The binder covered a surface made largely of loops on a TNase-like domain-containing protein from the Patescibacteria group. This surface mixed acidic and basic side chains with tyrosines and a few nonpolar residues.

Target sequence: MGDFSQGIYSVSKTPTPLTPISTSTPPRVESLIVTRVVDGDTIVVLINGVSEKVRLIGVDTPETVDPRKAVQCFGKEASMFAEDLLLNNAVRLEADASQDNRDKYGRLLRYVFLENGSTNNMLINKEIISEGYGHEYTYRIPYKYQNDFKNAEQIAREAQKGLWANEACGFNNMK

Starting design, a helical minibinder of 77 residues: MTDDERDYLDKRINFILQAYAEEEGLDDNEFLMSEEFEKLFEELMENPEIVRKVLKEYPFGEDYYEAYKEIMKELSQ

Folding the sequences together gives this model.
Amino acid sequence: MGDFSQGIYSVSKTPTPLTPISTSTPPRVESLIVTRVVDGDTIVVLINGVSEKVRLIGVDTPETVDPRKAVQCFGKEASMFAEDLLLNNAVRLEADASQDNRDKYGRLLRYVFLENGSTNNMLINKEIISEGYGHEYTYRIPYKYQNDFKNAEQIAREAQKGLWANEACGFNNMK
Amino acid sequence: MTDDERDYLDKRINFILQAYAEEEGLDDNEFLMSEEFEKLFEELMENPEIVRKVLKEYPFGEDYYEAYKEIMKELSQ
């Protein structure tokens, strides 16, 4: 259950503006379909017929069952959480001007907003952290929502959510 | 090494060095943008087998200052 106070979208009360008269193709938020969840912080989205890997800005989730990596506690759980929220659902991608468009692996660096059902405008990057499925992650340059995500992690840790639960990964009371 | 493996190491080394910075009382954002970070990052990235070996002993996210110390000990040998 996502309980970061945005189970009720705060933007739902904003009246829809009248469609402006356009002299060119208006900016539109296209619904982009998530076609695969690679792991908890990486998804594949179909954009103009091309599959694009999207790396979620500000999030690091535990590694899953890649045989070339050490398996990490809660990696399957994080992947399943992202899958339940995103697979086959429409999302909106938001870039951050302070970050590169793509990382050095060619993945789009984006914030991902869920646009299906009753969870419209849910910022998935934050939700993963808030529910205890990942860490806040800053690569080199502070990003737009860094303080918000760091705060969400601290709250998730104090509430012992997900990977922060006692005995979930064996590190909370032992470190 | 594959892109996925390098990405994994990038993230783990980043967290290891942030744990070092915290223990040293350094500001996280200033450290991440510093020449000291880049020097340490490259040193660890140049020795991925040592980093992977040490990380097998450490859970996700919590013991990374201890991991830092073990990696640096291995590098000095």

All structures and binding outcomes here were computed from modelled interfaces, not measured. Each candidate carried substitutions in the current lead, the best design up to that point, and was ranked against it.

## Candidate 1: Arg6Tyr, Phe15Arg, Phe60Tyr

Following Arg6Tyr, Phe15Arg and Phe60Tyr, the complex showed impaired predicted binding. Binder Arg15 formed a salt bridge with target Asp60, but brought positive charge near target Arg157. Binder Tyr60 traded the phenylalanine's site around target Pro62 and His135 for Cys73 and Cys169. Binder Tyr6 reached target Lys104, which lost its salt bridge to binder Asp10. Any of these changes could have contributed, and the starting design remained the lead.

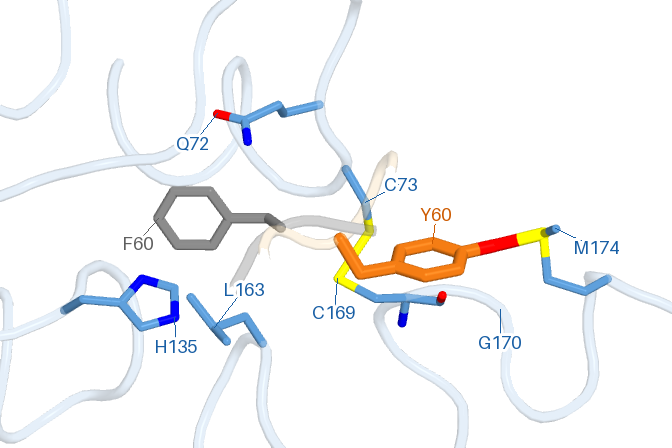
Phe60Tyr, with the old side chain gray, the new one orange, and target residues including Cys73, His135 and Cys169 blue. Each close-up shows one of several predicted models, with close polar atoms joined by dashes; the text goes by what most predictions agree on, which may be fewer bonds.

## Candidate 2: Asn29Tyr

Relative to the current lead, Asn29Tyr greatly weakened the modelled association. In the binder's second helix, Asn29 had rested against target Pro142 and hydrogen-bonded to Gln146. The variant could not be placed reliably, but a bulky ring plausibly could not reproduce the small amide's fit.

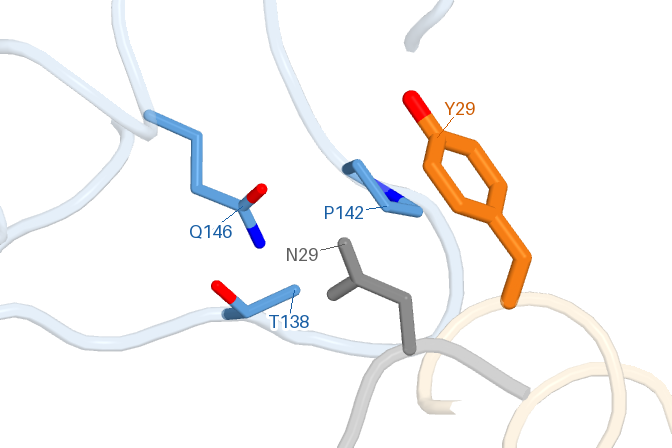
Asn29Tyr beside target Thr138, Pro142 and Gln146.

## Candidate 3: Arg12Asp, Phe15Tyr, Glu62Ala

The Arg12Asp, Phe15Tyr and Glu62Ala variant was predicted to bind less avidly than the current lead. Binder Arg12 and Glu62 had paired with target Asp60 and Arg157 respectively, while binder Phe15 lay against target Asp60, His135 and Tyr137. The new geometry was uncertain, though an acid facing target Asp60 was one plausible cost.

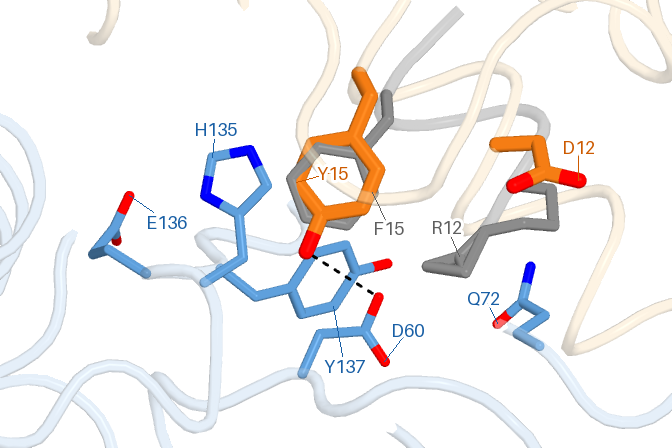
Phe15Tyr and Arg12Asp near target Asp60, His135 and Tyr137.

## Candidate 4: Arg6Gln, Phe37Ile, Glu62Thr

Together, Arg6Gln, Phe37Ile and Glu62Thr were predicted to strongly disfavor complex formation. The original side chains had met target Tyr105, Arg140 and Arg157 respectively. With separate regions altered and no dependable model of the complex, the cause stayed unresolved.

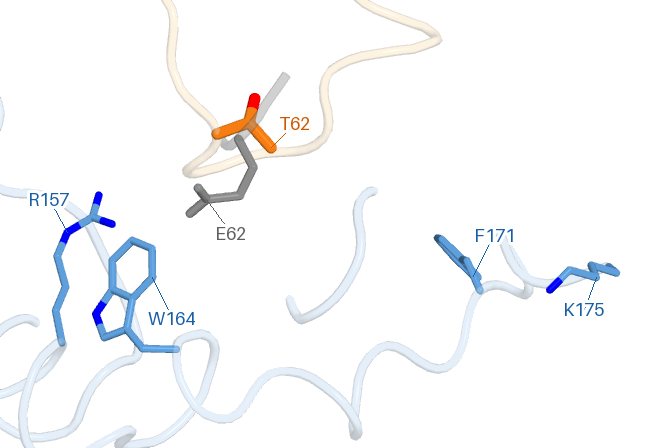
Glu62Thr near target Arg157, Trp164 and Lys175.

## Candidate 5: Asn29Ile

As a result of Asn29Ile, much predicted affinity was lost. No trustworthy arrangement emerged, but isoleucine's side chain could not have kept the hydrogen bond to target Gln146. Taken with the tyrosine result, this suggested a preference for a compact polar residue.

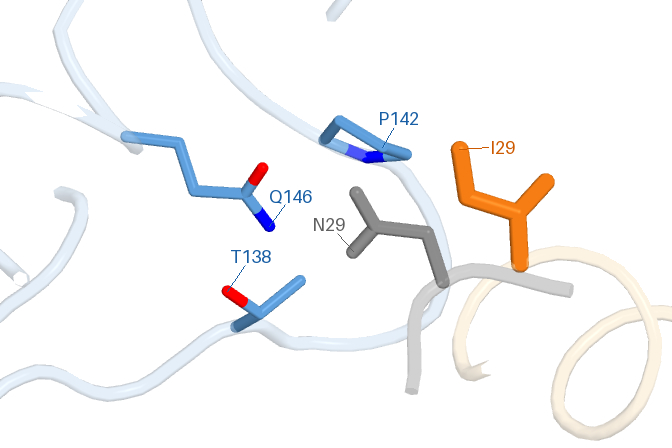
Asn29Ile beside target Thr138, Pro142 and Gln146.

## Candidate 6: Glu5Gln, Tyr8Phe, Phe37Leu

Computed binding after Glu5Gln, Tyr8Phe and Phe37Leu was far worse than that of the current lead. Binder Glu5 had touched target Arg68, binder Tyr8 had met target Glu63 and Lys69, and binder Phe37 had leaned on target Arg140. These conservative-looking substitutions removed a charge, a hydroxyl and a ring, but the uncertain model could not show which mattered.

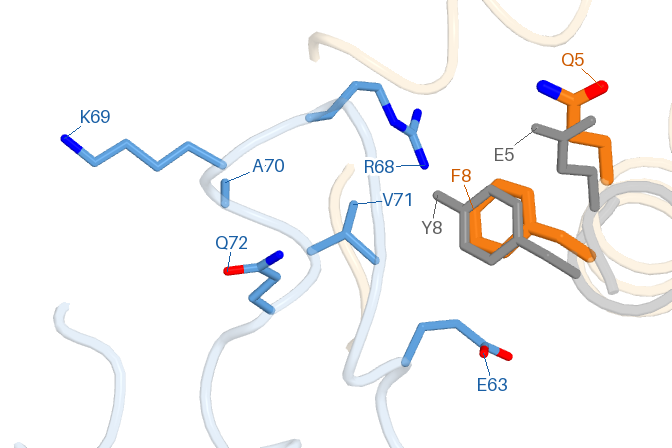
Tyr8Phe and Glu5Gln near target Glu63, Arg68 and Lys69.

## Candidate 7: Asp7Gly, Phe41Leu, Glu66Leu

Following Asp7Gly, Phe41Leu and Glu66Leu, predicted binding was severely impaired. Of these binder residues, only Asp7 had steadily engaged the target, through Tyr105 and a salt bridge with Arg107. Glycine removed the charge and may have loosened the first helix, although the binder's placement was unclear and the other substitutions could have affected its fold.

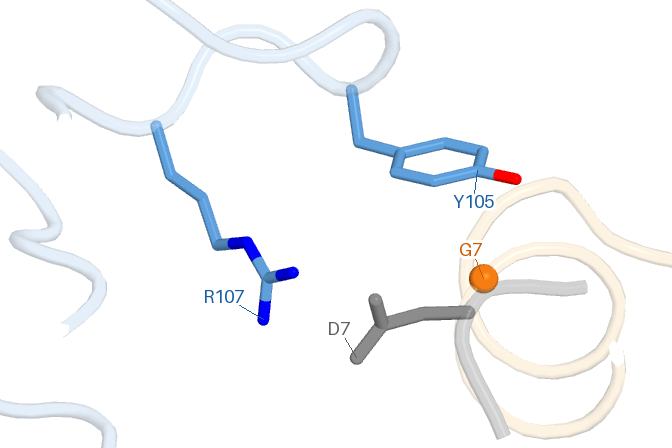
Asp7Gly beside target Tyr105 and Arg107.

## Candidate 8: Glu62Ile

Relative to the current lead, Glu62Ile left the modelled association about the same. This binder loop position gave up its salt bridge to target Arg157 and contact with Lys175, and settled against Cys169. Binder Asp28 gained a salt bridge to target Lys150. Gains and losses may have balanced, and the substitution was not kept.

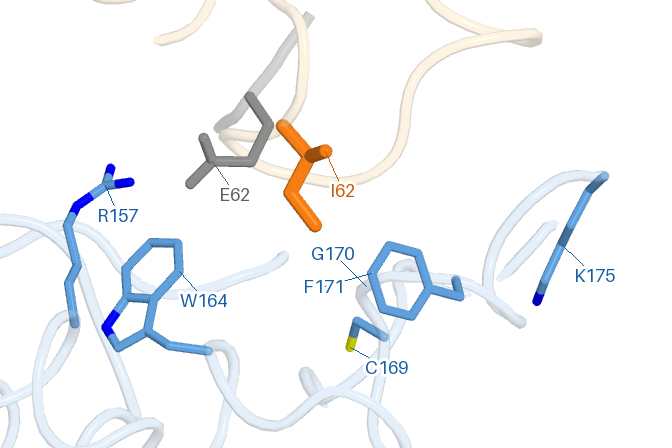
Glu62Ile among target Arg157, Cys169 and Lys175.

## Candidate 9: Asp28Glu

The Asp28Glu variant was expected to bind more avidly than the current lead. In the binder's second helix, Asp28 had only grazed target Lys150. Glutamate, longer by one methylene, formed a salt bridge with it, apparently outweighing the nearby negative charge of target Glu136. This candidate became the lead.

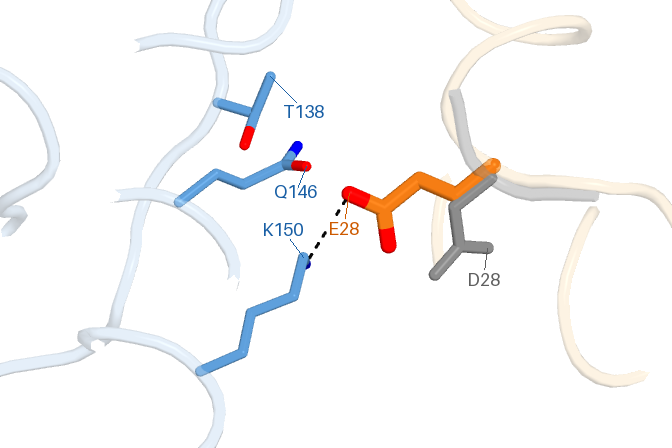
Asp28Glu near target Thr138, Gln146 and Lys150.

## Candidate 10: Lys11Arg, Phe37Tyr, Phe60Tyr

Lys11Arg, Phe37Tyr and Phe60Tyr together were predicted to favor complex formation. Binder Arg11 preserved the salt bridges to target Asp41, Asp60 and Glu63, and binder Tyr37 kept a ring against target Arg140. Binder Tyr60 added hydrogen bonds to target His135 and the backbone of target Asp60.

Unlike in candidate 1, this tyrosine stayed in the phenylalanine's site, suggesting that its placement depended on the surrounding sequence. All three substitutions were carried forward, though none could be credited alone.

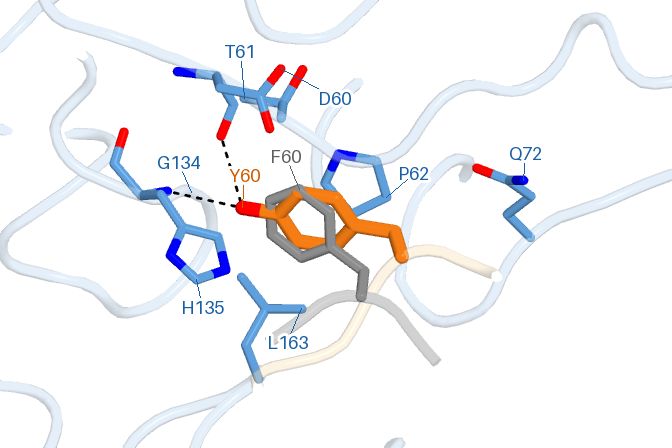
Phe60Tyr among target Asp60, Thr61, Pro62 and His135.

## Candidate 11: Ser34Trp

As a result of Ser34Trp, predicted affinity fell sharply. In a binder loop, the backbone of Ser34 had hydrogen-bonded to target Arg140, which the tryptophan hardly reached. The binder shifted, perhaps to accommodate the large ring, and its Asn29 lost hold of target Pro142 and Gln146.

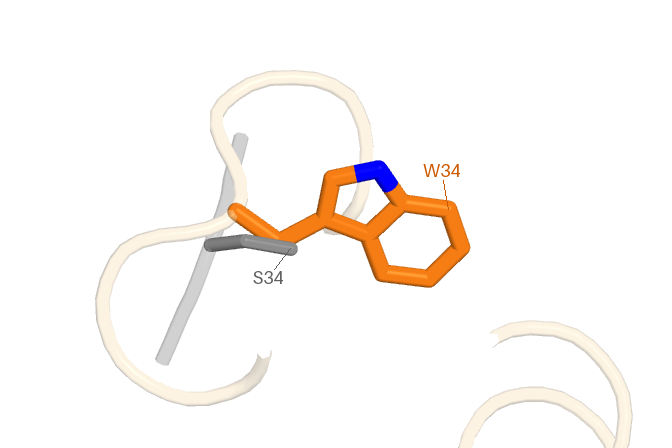
Ser34Trp, with no target residue near enough to draw.

## Candidate 12: Arg11His

Modelled binding after Arg11His was on par with that of the current lead. Histidine kept contact with target Tyr137 but replaced the salt bridges with a hydrogen bond to target Asp60. Relief of repulsion from target Arg55 may have compensated. The lead retained arginine.

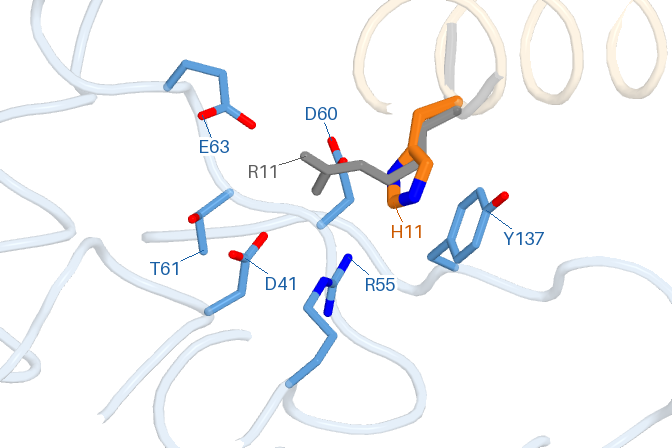
Arg11His among target Asp41, Arg55, Asp60, Glu63 and Tyr137.

## Candidate 13: Asp10Thr

Following Asp10Thr, the complex showed much poorer predicted binding. From the binder's first helix, Asp10 had made a salt bridge to target Lys104 and a hydrogen bond to Tyr105. Neutral threonine instead rested on target Tyr139, apparently a poor exchange for those polar interactions.

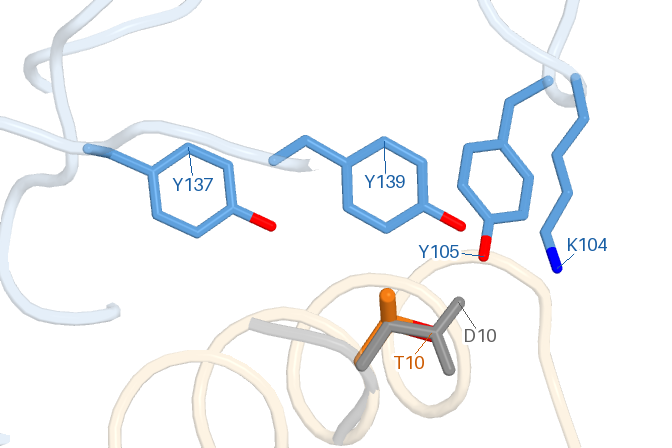
Asp10Thr near target Lys104, Tyr105 and Tyr139.

## Candidate 14: Asp7Tyr

Relative to the current lead, Asp7Tyr greatly weakened the computed association. The new contacts were uncertain, but tyrosine lacked the charge that had paired with target Arg107 and may have crowded target Tyr105. Unlike candidate 7, this variant isolated the importance of binder Asp7.

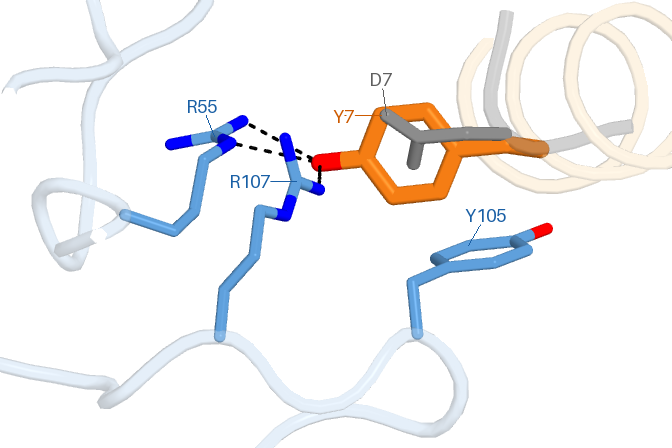
Asp7Tyr near target Arg55, Tyr105 and Arg107.

## Candidate 15: Gln18Tyr

The Gln18Tyr variant was predicted to bind far less avidly than the current lead. Gln18, in the binder's first helix, had hydrogen-bonded to the backbone of target Thr138. A rigid ring may have fitted poorly so near the target's main chain, though no reliable structure confirmed this.

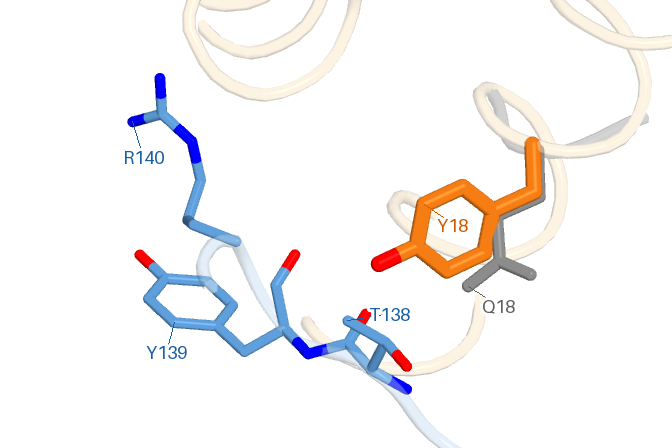
Gln18Tyr laid onto the earlier design's pose, near target Thr138, Tyr139 and Arg140.

## Candidate 16: Arg6Trp, Arg11Asn, Phe15His

Arg6Trp, Arg11Asn and Phe15His were expected to strongly disfavor complex formation. Binder Trp6 merely brushed target Tyr105, binder Asn11 lacked the arginine's salt bridges, and binder His15 put a more polar ring against the phenylalanine's partners. New hydrogen bonds to target Tyr137 and Asp60 apparently did not compensate. Since candidate 12 had tolerated losing the same salt bridges, that loss alone was an unlikely explanation.

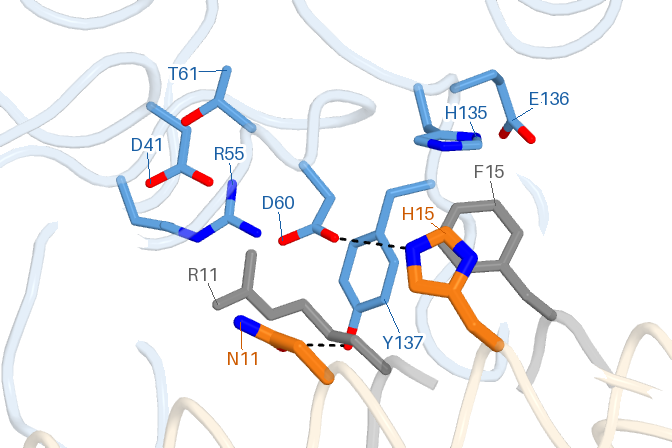
Arg11Asn and Phe15His near target Asp41, Asp60, His135 and Tyr137.

## Candidate 17: Glu38Val

As a result of Glu38Val, predicted affinity was gained. In the binder's third helix, Glu38 had formed a salt bridge with target Arg140, which valine scarcely touched. Elsewhere, binder Tyr60 gained a hydrogen bond to target Asp60, while binder Tyr8 and Ser34 lost hydrogen bonds. The contacts did not readily explain the improvement, and the substitution was kept.

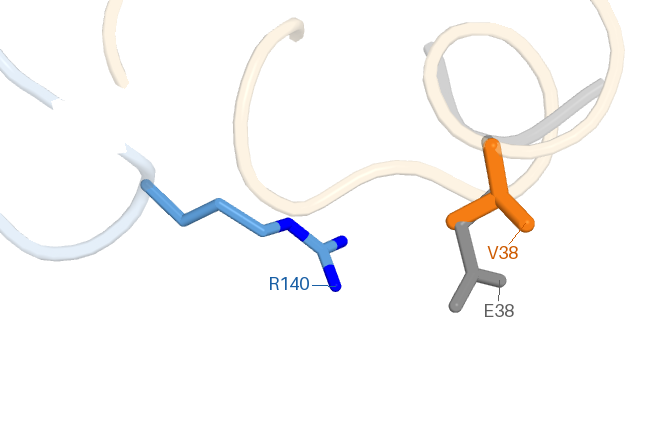
Glu38Val beside target Arg140.

## What the predictions favored

Candidate 17 was the best design overall and ranked far above the start in predicted binding. It carried Lys11Arg, Asp28Glu, Phe37Tyr, Glu38Val and Phe60Tyr.

Final sequence: MTDDERDYLDRRINFILQAYAEEEGLDENEFLMSEEYVKLFEELMENPEIVRKVLKEYPYGEDYYEAYKEIMKELSQ

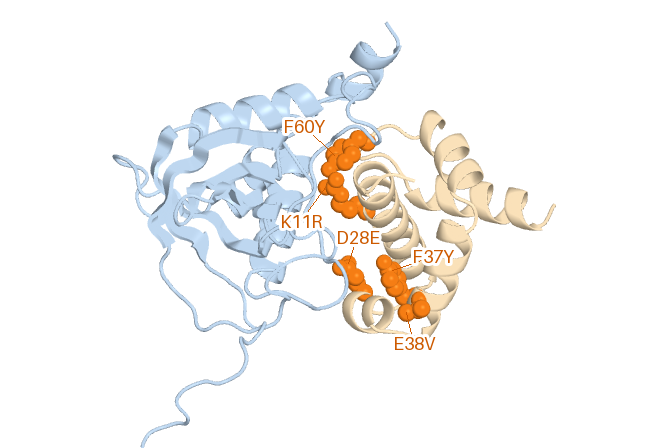
The final complex, with the target pale blue, the binder pale orange, and side chains differing from the start as orange spheres.

Along the binder's first helix, the predictions favored aspartates at positions 7 and 10, facing target Lys104, Tyr105 and Arg107. The target's acidic patch around Asp60 accepted arginine or histidine at binder position 11. The best designs also kept Arg12 and Phe15 there, though these were only varied alongside other substitutions.

Further along the binder, the predictions favored amides at 18 and 29, and an acid at 28 long enough to reach target Lys150. Grouped substitutions gave more tentative support to an aromatic ring at 37 against target Arg140, and a hydrogen-bonding tyrosine at 60 beside target His135. Salt bridges from binder positions 38 and 62 appeared dispensable. The changes to avoid were removing the acid at 7 or 10, putting a nonpolar side chain at 29, and placing bulky rings at 18, 29 or 34.